Q: Which surface of the target, a bacterial YdhG-like domain-containing protein, does this 93-residue minibinder cover?

Target: MSESTSFDVLVDKYISQFPSDVQVKLQSLRQIISNSAPNAVEKISYKMPTYAEHGNLVHFAAYSKHIGFYPGASGIEAFKEELSRYKGAKGSVQFPLDQPLPEELIRRIVEFRVRANVEKSREKKRKK

Starting binder: GLERVYRAIRAKPANQRRFRRALRAIHQIFRDAGVDVSLSIVEQAFVEFLAKNPEFLDALSDPEGDDEDNDQVYAERVAERIKPRVAQLMAAQ

Modelled complex:
Amino acid sequence: MSESTSFDVLVDKYISQFPSDVQVKLQSLRQIISNSAPNAVEKISYKMPTYAEHGNLVHFAAYSKHIGFYPGASGIEAFKEELSRYKGAKGSVQFPLDQPLPEELIRRIVEFRVRANVEKSREKKRKK
Amino acid sequence: GLERVYRAIRAKPANQRRFRRALRAIHQIFRDAGVDVSLSIVEQAFVEFLAKNPEFLDALSDPEGDDEDNDQVYAERVAERIKPRVAQLMAAQ
């Protein structure tokens, strides 16, 4: 587990504002994403934790009863059947705070977004 | 205030284009969720939100270029943040 995204102090600060039980779940999600995208940069965008590698990959935010996970429209579309049990929108999915996070599904979504961004970056270089 | 937001949006054609695109995406998010809300109510809530959250106004002028995933994430983040205000404005109609 020595190969993961470096944690950002501003994301520490974001997480610290929530009740302790919510903080535990947010740190768990943070760890899943960090392990799944070890070369990503952790930062704050749109007032939420954000992970970027050749562009933004995923974001998350805590709300009153759920965590919003934002892999973008391409991430949602690629996993729409597996995500169908959750409430969501075109670019996001809601993970209820009173349920365990779907760790394996989150890992697969993040890895997909990394592959997509890497491929998009390679396409830009080939077109120079 | 609201005038500061308005001035920032009108300062550059790109800001105006990004504002309109974001507004339409936010409006569509509410409609997709089954909320029959007018564009004008969504606009009022969005502009009020931008006045209180200058980092989101700054994000509209970000020169990093358009990206459908980024645009959608922005719109959905804003929609979730303004949902209570939209409901309040609809109830006042």

A: It covers a patch of strands and neighbouring loops. Binder helix 5 lies across target Y46, H59 and Y70, reaching the loop from A89 to S92, while helix 4 meets target Y46 and K47. All structures and changes in binding here are predictions, not measurements.

Q: What does V to N at binder position 73 do?

A: The predicted effect is strongly negative. V73, in helix 5, nestles against target Y46, H59 and Y70, and with asparagine the binder cannot be placed reliably. A polar amide probably suits this aromatic patch poorly.

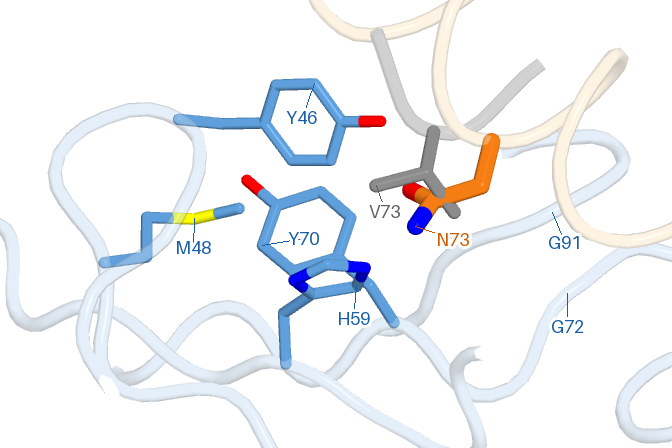
V to N at position 73, with the old side chain gray, the new one orange, and target residues including Y46, H59 and Y70 blue. Here and below, any dashes link polar atoms that lie close in one sampled model; the text goes by what most predictions agree on, which may be fewer bonds.

Q: How about E to N at position 55 with D to I at position 69?

A: This candidate underperforms badly in silico, and its placement is uncertain. Binder E55 normally pairs with target K47, while D69 forms a salt bridge with target R113 and hydrogen bonds with A73 and S74. Isoleucine's side chain can do neither, but either swap could be responsible.

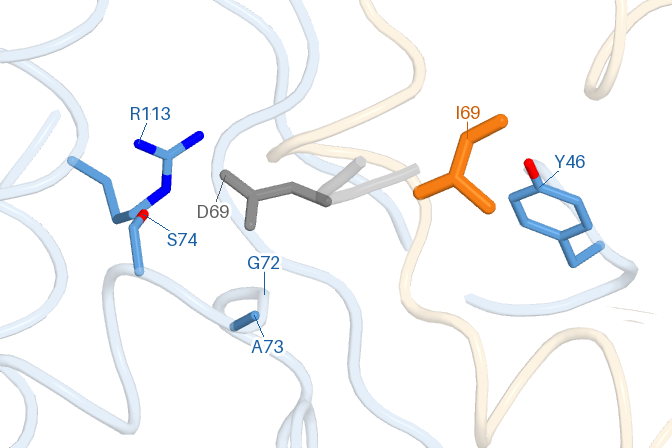
D to I at position 69, with target G72, A73, S74 and R113.

Q: And V to L at position 73?

A: It underperforms by a wide margin in silico. Leucine keeps valine's neighbours and adds target M48, but binder D69 loses its bonds to target S74 and R113. The extra bulk may nudge the helix out of place.

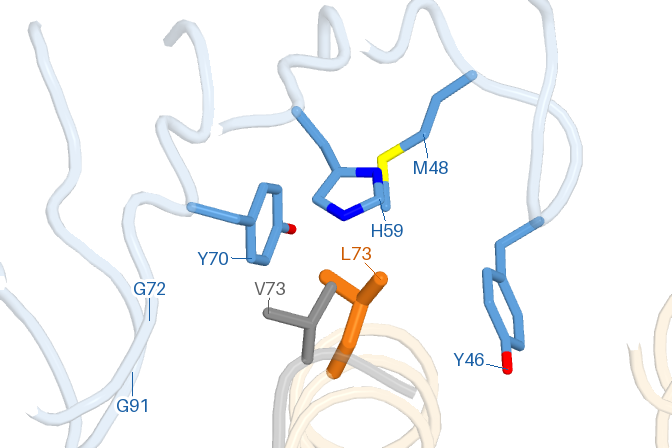
V to L at position 73, with target Y46, M48, H59 and Y70.

Q: What follows from N to Y at position 70?

A: A large negative predicted effect. Binder N70, in helix 5, hydrogen-bonds to target N56, and the tyrosine version has no dependable bound model. The ring may be too big for this spot.

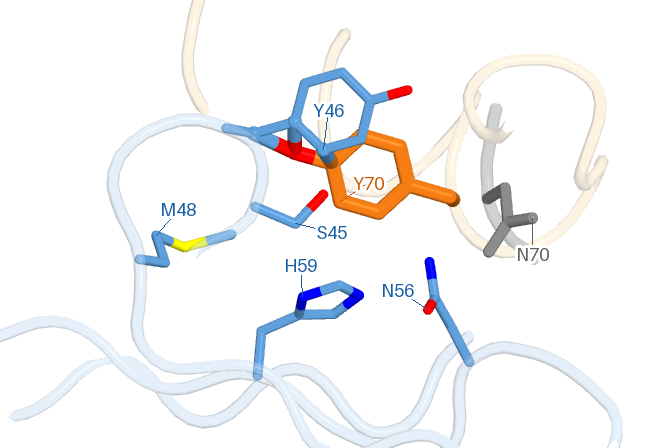
N to Y at position 70, with target Y46, N56 and H59.

Q: How does E to L at position 76 fare?

A: It underperforms in silico. From helix 5, glutamate hydrogen-bonds to the target backbone at K90, G91 and S92, and to the S92 side chain. Leucine rests against target Y70 and G91, perhaps occupying tight space without those bonds to compensate.

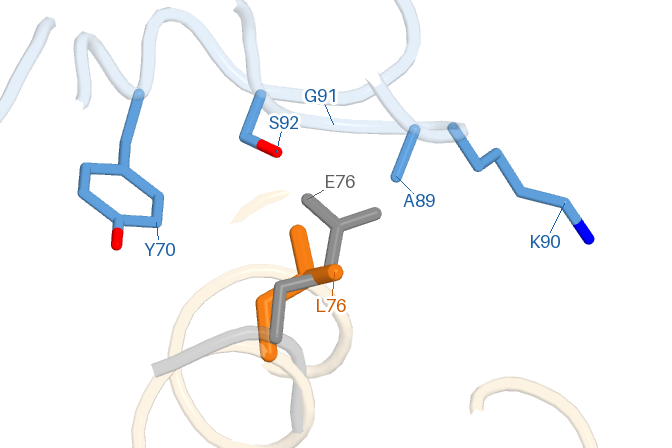
E to L at position 76, with target Y70 and A89 to S92.

Q: What about D to S at position 67?

A: The predicted effect is neutral, so the starting design remains the current lead. This loop residue gives up its salt bridge and only grazes target K120. Binder E64 gains contacts with target K43, S45 and N56, which may offset the loss.

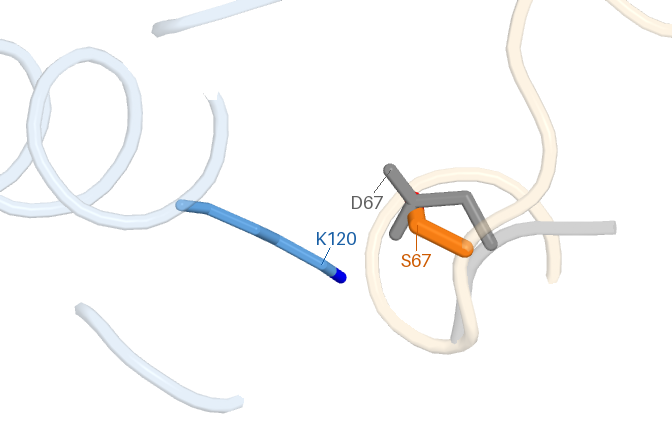
D to S at position 67, with target K120.

Q: And D to R at position 69?

A: In silico it underperforms severely, with no trustworthy bound arrangement. Aspartate accepts hydrogen bonds from the target backbone at A73 and S74. Arginine is a long donor, and would probably bring positive charge near target R113.

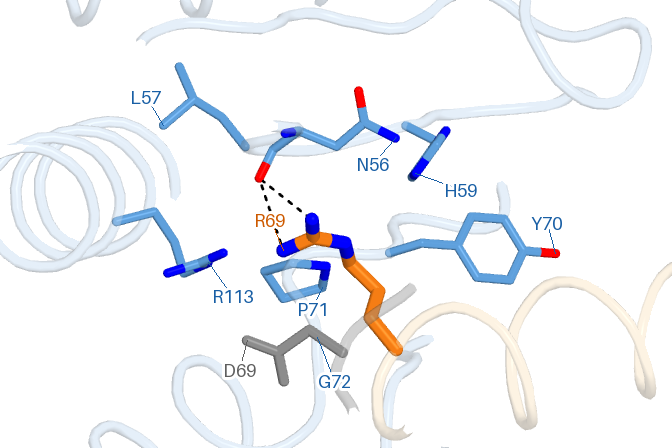
D to R at position 69, with target H59, Y70, G72 and R113.

Q: What comes of E to Y at position 76 plus E to F at position 80?

A: The predicted effect is sharply negative. In the current lead, E76 bonds to the target loop around G91, and E80, a helical turn along, lies against target Y63. Two aromatic rings may crowd this edge, but the candidate's placement is unclear and the swaps cannot be judged separately.

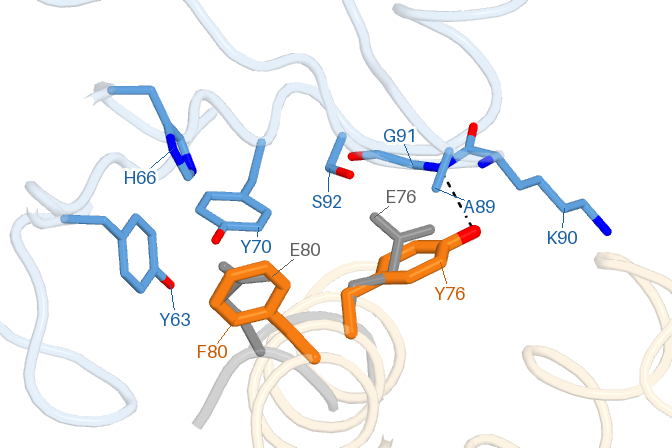
E to Y at position 76 and E to F at position 80, with target Y63, H66, Y70 and A89 to S92.

Q: How about E to A at position 76?

A: It outperforms by a wide margin in silico and becomes the current lead. Alanine gives up glutamate's hydrogen bonds and sits against target Y70, while binder I29, in helix 2, now meets target A89. Since leucine does poorly here, small size seems to matter, perhaps allowing a closer fit without the cost of burying a charge.

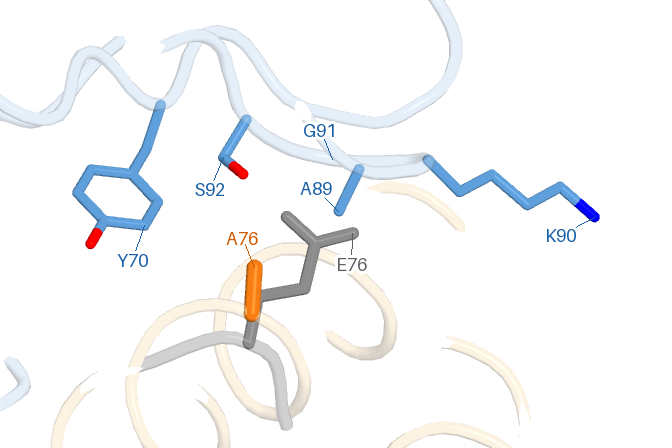
E to A at position 76, with target Y70 and A89 to S92.

Q: With A76 carried forward, what do E to K at position 55 and E to D at position 80 do?

A: Together they underperform heavily in silico, leaving no reliable complex. In the current lead, E55 pairs with target K47, and E80 contacts target Y63 and hydrogen-bonds to H66. Lysine may repel K47 and the shorter aspartate may miss its partners, but their shares are unknown.

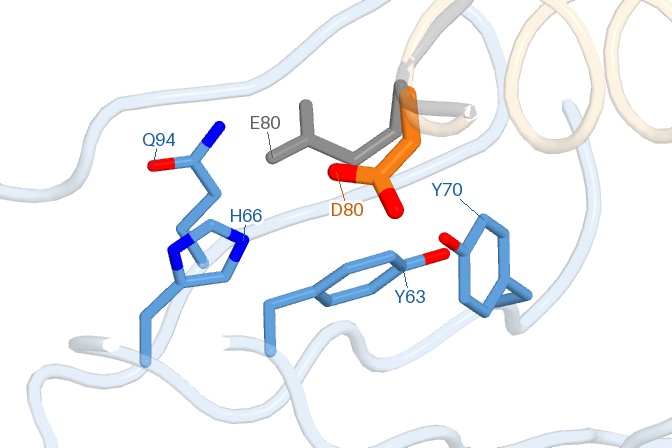
E to D at position 80, laid onto the earlier design's pose, with target Y63, H66, Y70 and Q94.

Q: And Y to F at position 74?

A: It ties with the current lead in silico and is not kept. Both rings lean from helix 5 onto target Y46, so the hydroxyl looks dispensable. Hydrogen bonds appear from binder N70 to target N56 and from binder E80 to target Q94, without evident benefit.

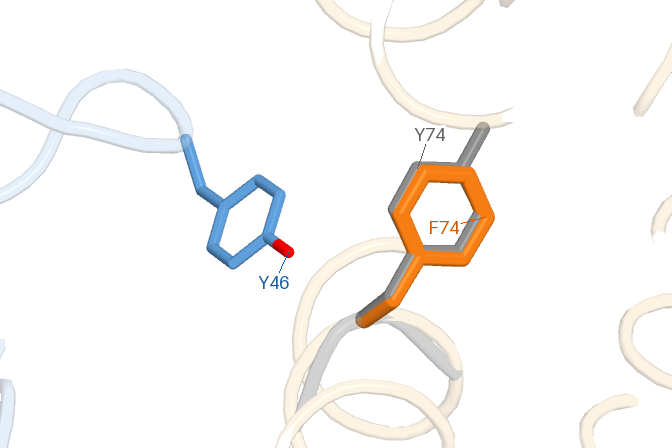
Y to F at position 74, with target Y46.

Q: What about Y to I at position 74?

A: Again the predicted effect is neutral, and tyrosine stays. Isoleucine also contacts target Y46, suggesting that no ring is required. Binder E80 gains a hydrogen bond to target Q94, while binder D67 loses its salt bridge to target K120.

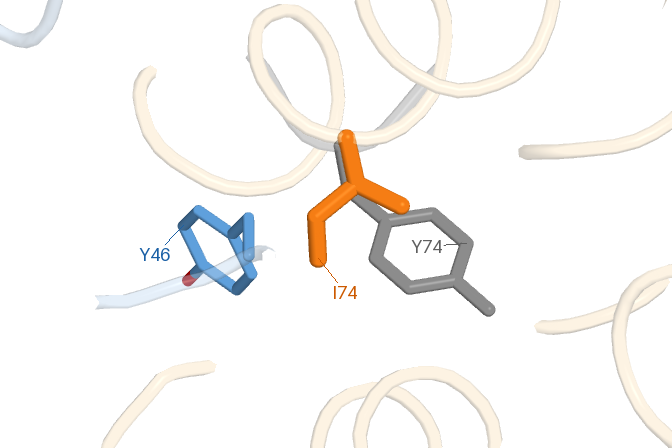
Y to I at position 74, with target Y46.

Q: How does D to N at position 69 compare?

A: It comes out about level in silico, so aspartate remains. Asparagine loses the salt bridge to target R113 but keeps the contact with G72 and the hydrogen bonds to A73 and S74. Shape and hydrogen bonding therefore seem more important here than charge.

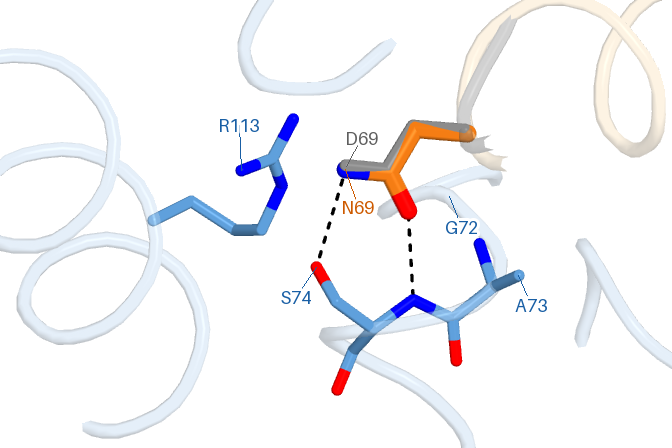
D to N at position 69, with target G72, A73, S74 and R113.

Q: What about G to L at position 65 with R to L at position 81?

A: The predicted effect is positive, and both swaps join the current lead. In helix 5, R81 sits near the like-charged target K47, whereas L81 makes no lasting contact. In the binder loop, G65 has no regular partner, and L65 only brushes target Y46 and N56. Binder N70 regains its bond to target N56, while binder E55 and D67 lose their salt bridges. Relief of repulsion is plausible, but neither swap can be credited alone.

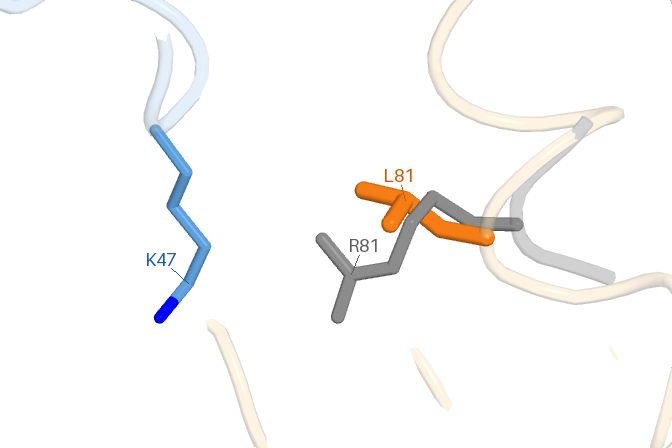
R to L at position 81, with target K47.

Q: And R to E at position 77?

A: This candidate underperforms greatly in silico. From helix 5, arginine hydrogen-bonds to the target backbone at Y46 and K47. Glutamate keeps arginine's contacts with target M48 and Y63 and adds a bond to Y70, but loses those backbone bonds, probably because it cannot donate to carbonyls. Binder N70 also switches from target N56 to Y46.

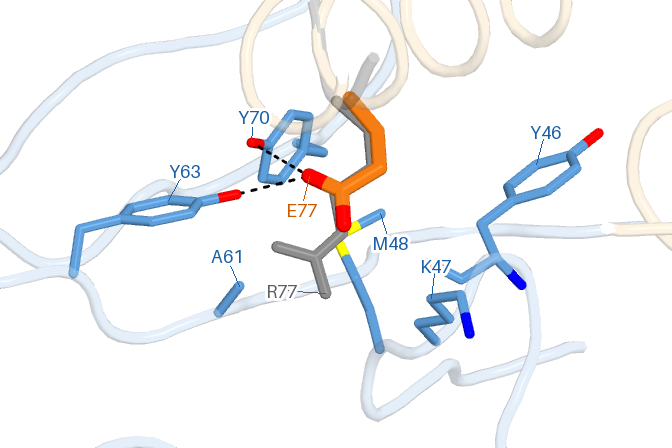
R to E at position 77, with target Y46, K47, M48, Y63 and Y70.

Q: What does R to H at position 77 do?

A: Its predicted effect is also strongly negative. Histidine keeps hydrogen bonds to target Y63 and the Y46 backbone, and fits against Y46, M48, Y63 and Y70, but misses the K47 backbone. Added contacts from binder E55 to target K47 and binder L65 to target Y46 do not rescue it. Arginine's reach and multiple donors appear hard to replace.

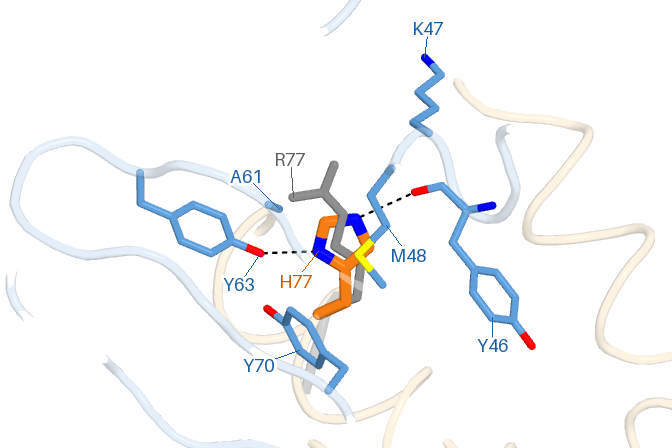
R to H at position 77, with target Y46, K47, M48, Y63 and Y70.

Q: Which design ranks highest overall?

A: The one combining E to A at position 76, G to L at position 65 and R to L at position 81. It far outperforms the start in silico, with a confidently modelled interface.

Its sequence: GLERVYRAIRAKPANQRRFRRALRAIHQIFRDAGVDVSLSIVEQAFVEFLAKNPEFLDALSDPELDDEDNDQVYAARVAELIKPRVAQLMAAQ

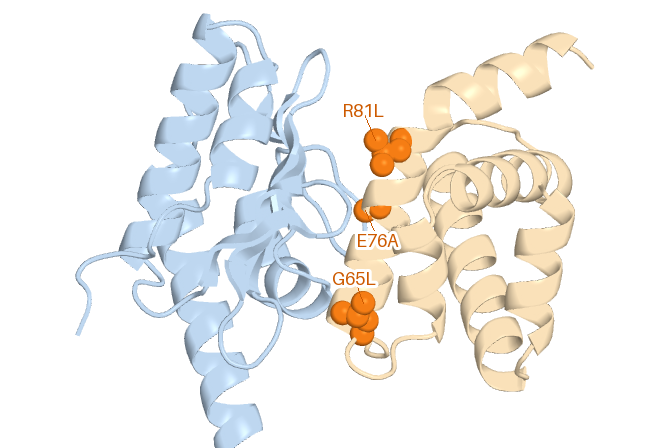
The final complex, with the target pale blue, the binder pale orange, and the changed side chains L65, A76 and L81 as orange spheres.

Q: So what does this target want from a binder?

A: The predictions favor a closely fitting helix 5. That means valine at 73 against target Y46, H59 and Y70, a small alanine at 76, and arginine at 77 reaching the target backbone at Y46 and K47. They also favor short hydrogen-bonding side chains: aspartate or asparagine at 69, and asparagine at 70. Binder position 74 accepts tyrosine, phenylalanine or isoleucine. Leucines at 65 and 81 are supported only as a pair, and glutamates at 55 and 80 are cautious choices, also judged only through paired swaps.

The predictions argue against asparagine or leucine at 73, arginine at 69, tyrosine at 70, bulky hydrophobic groups at 76, and glutamate or histidine at 77. On this surface, extra contacts alone do not ensure stronger predicted binding.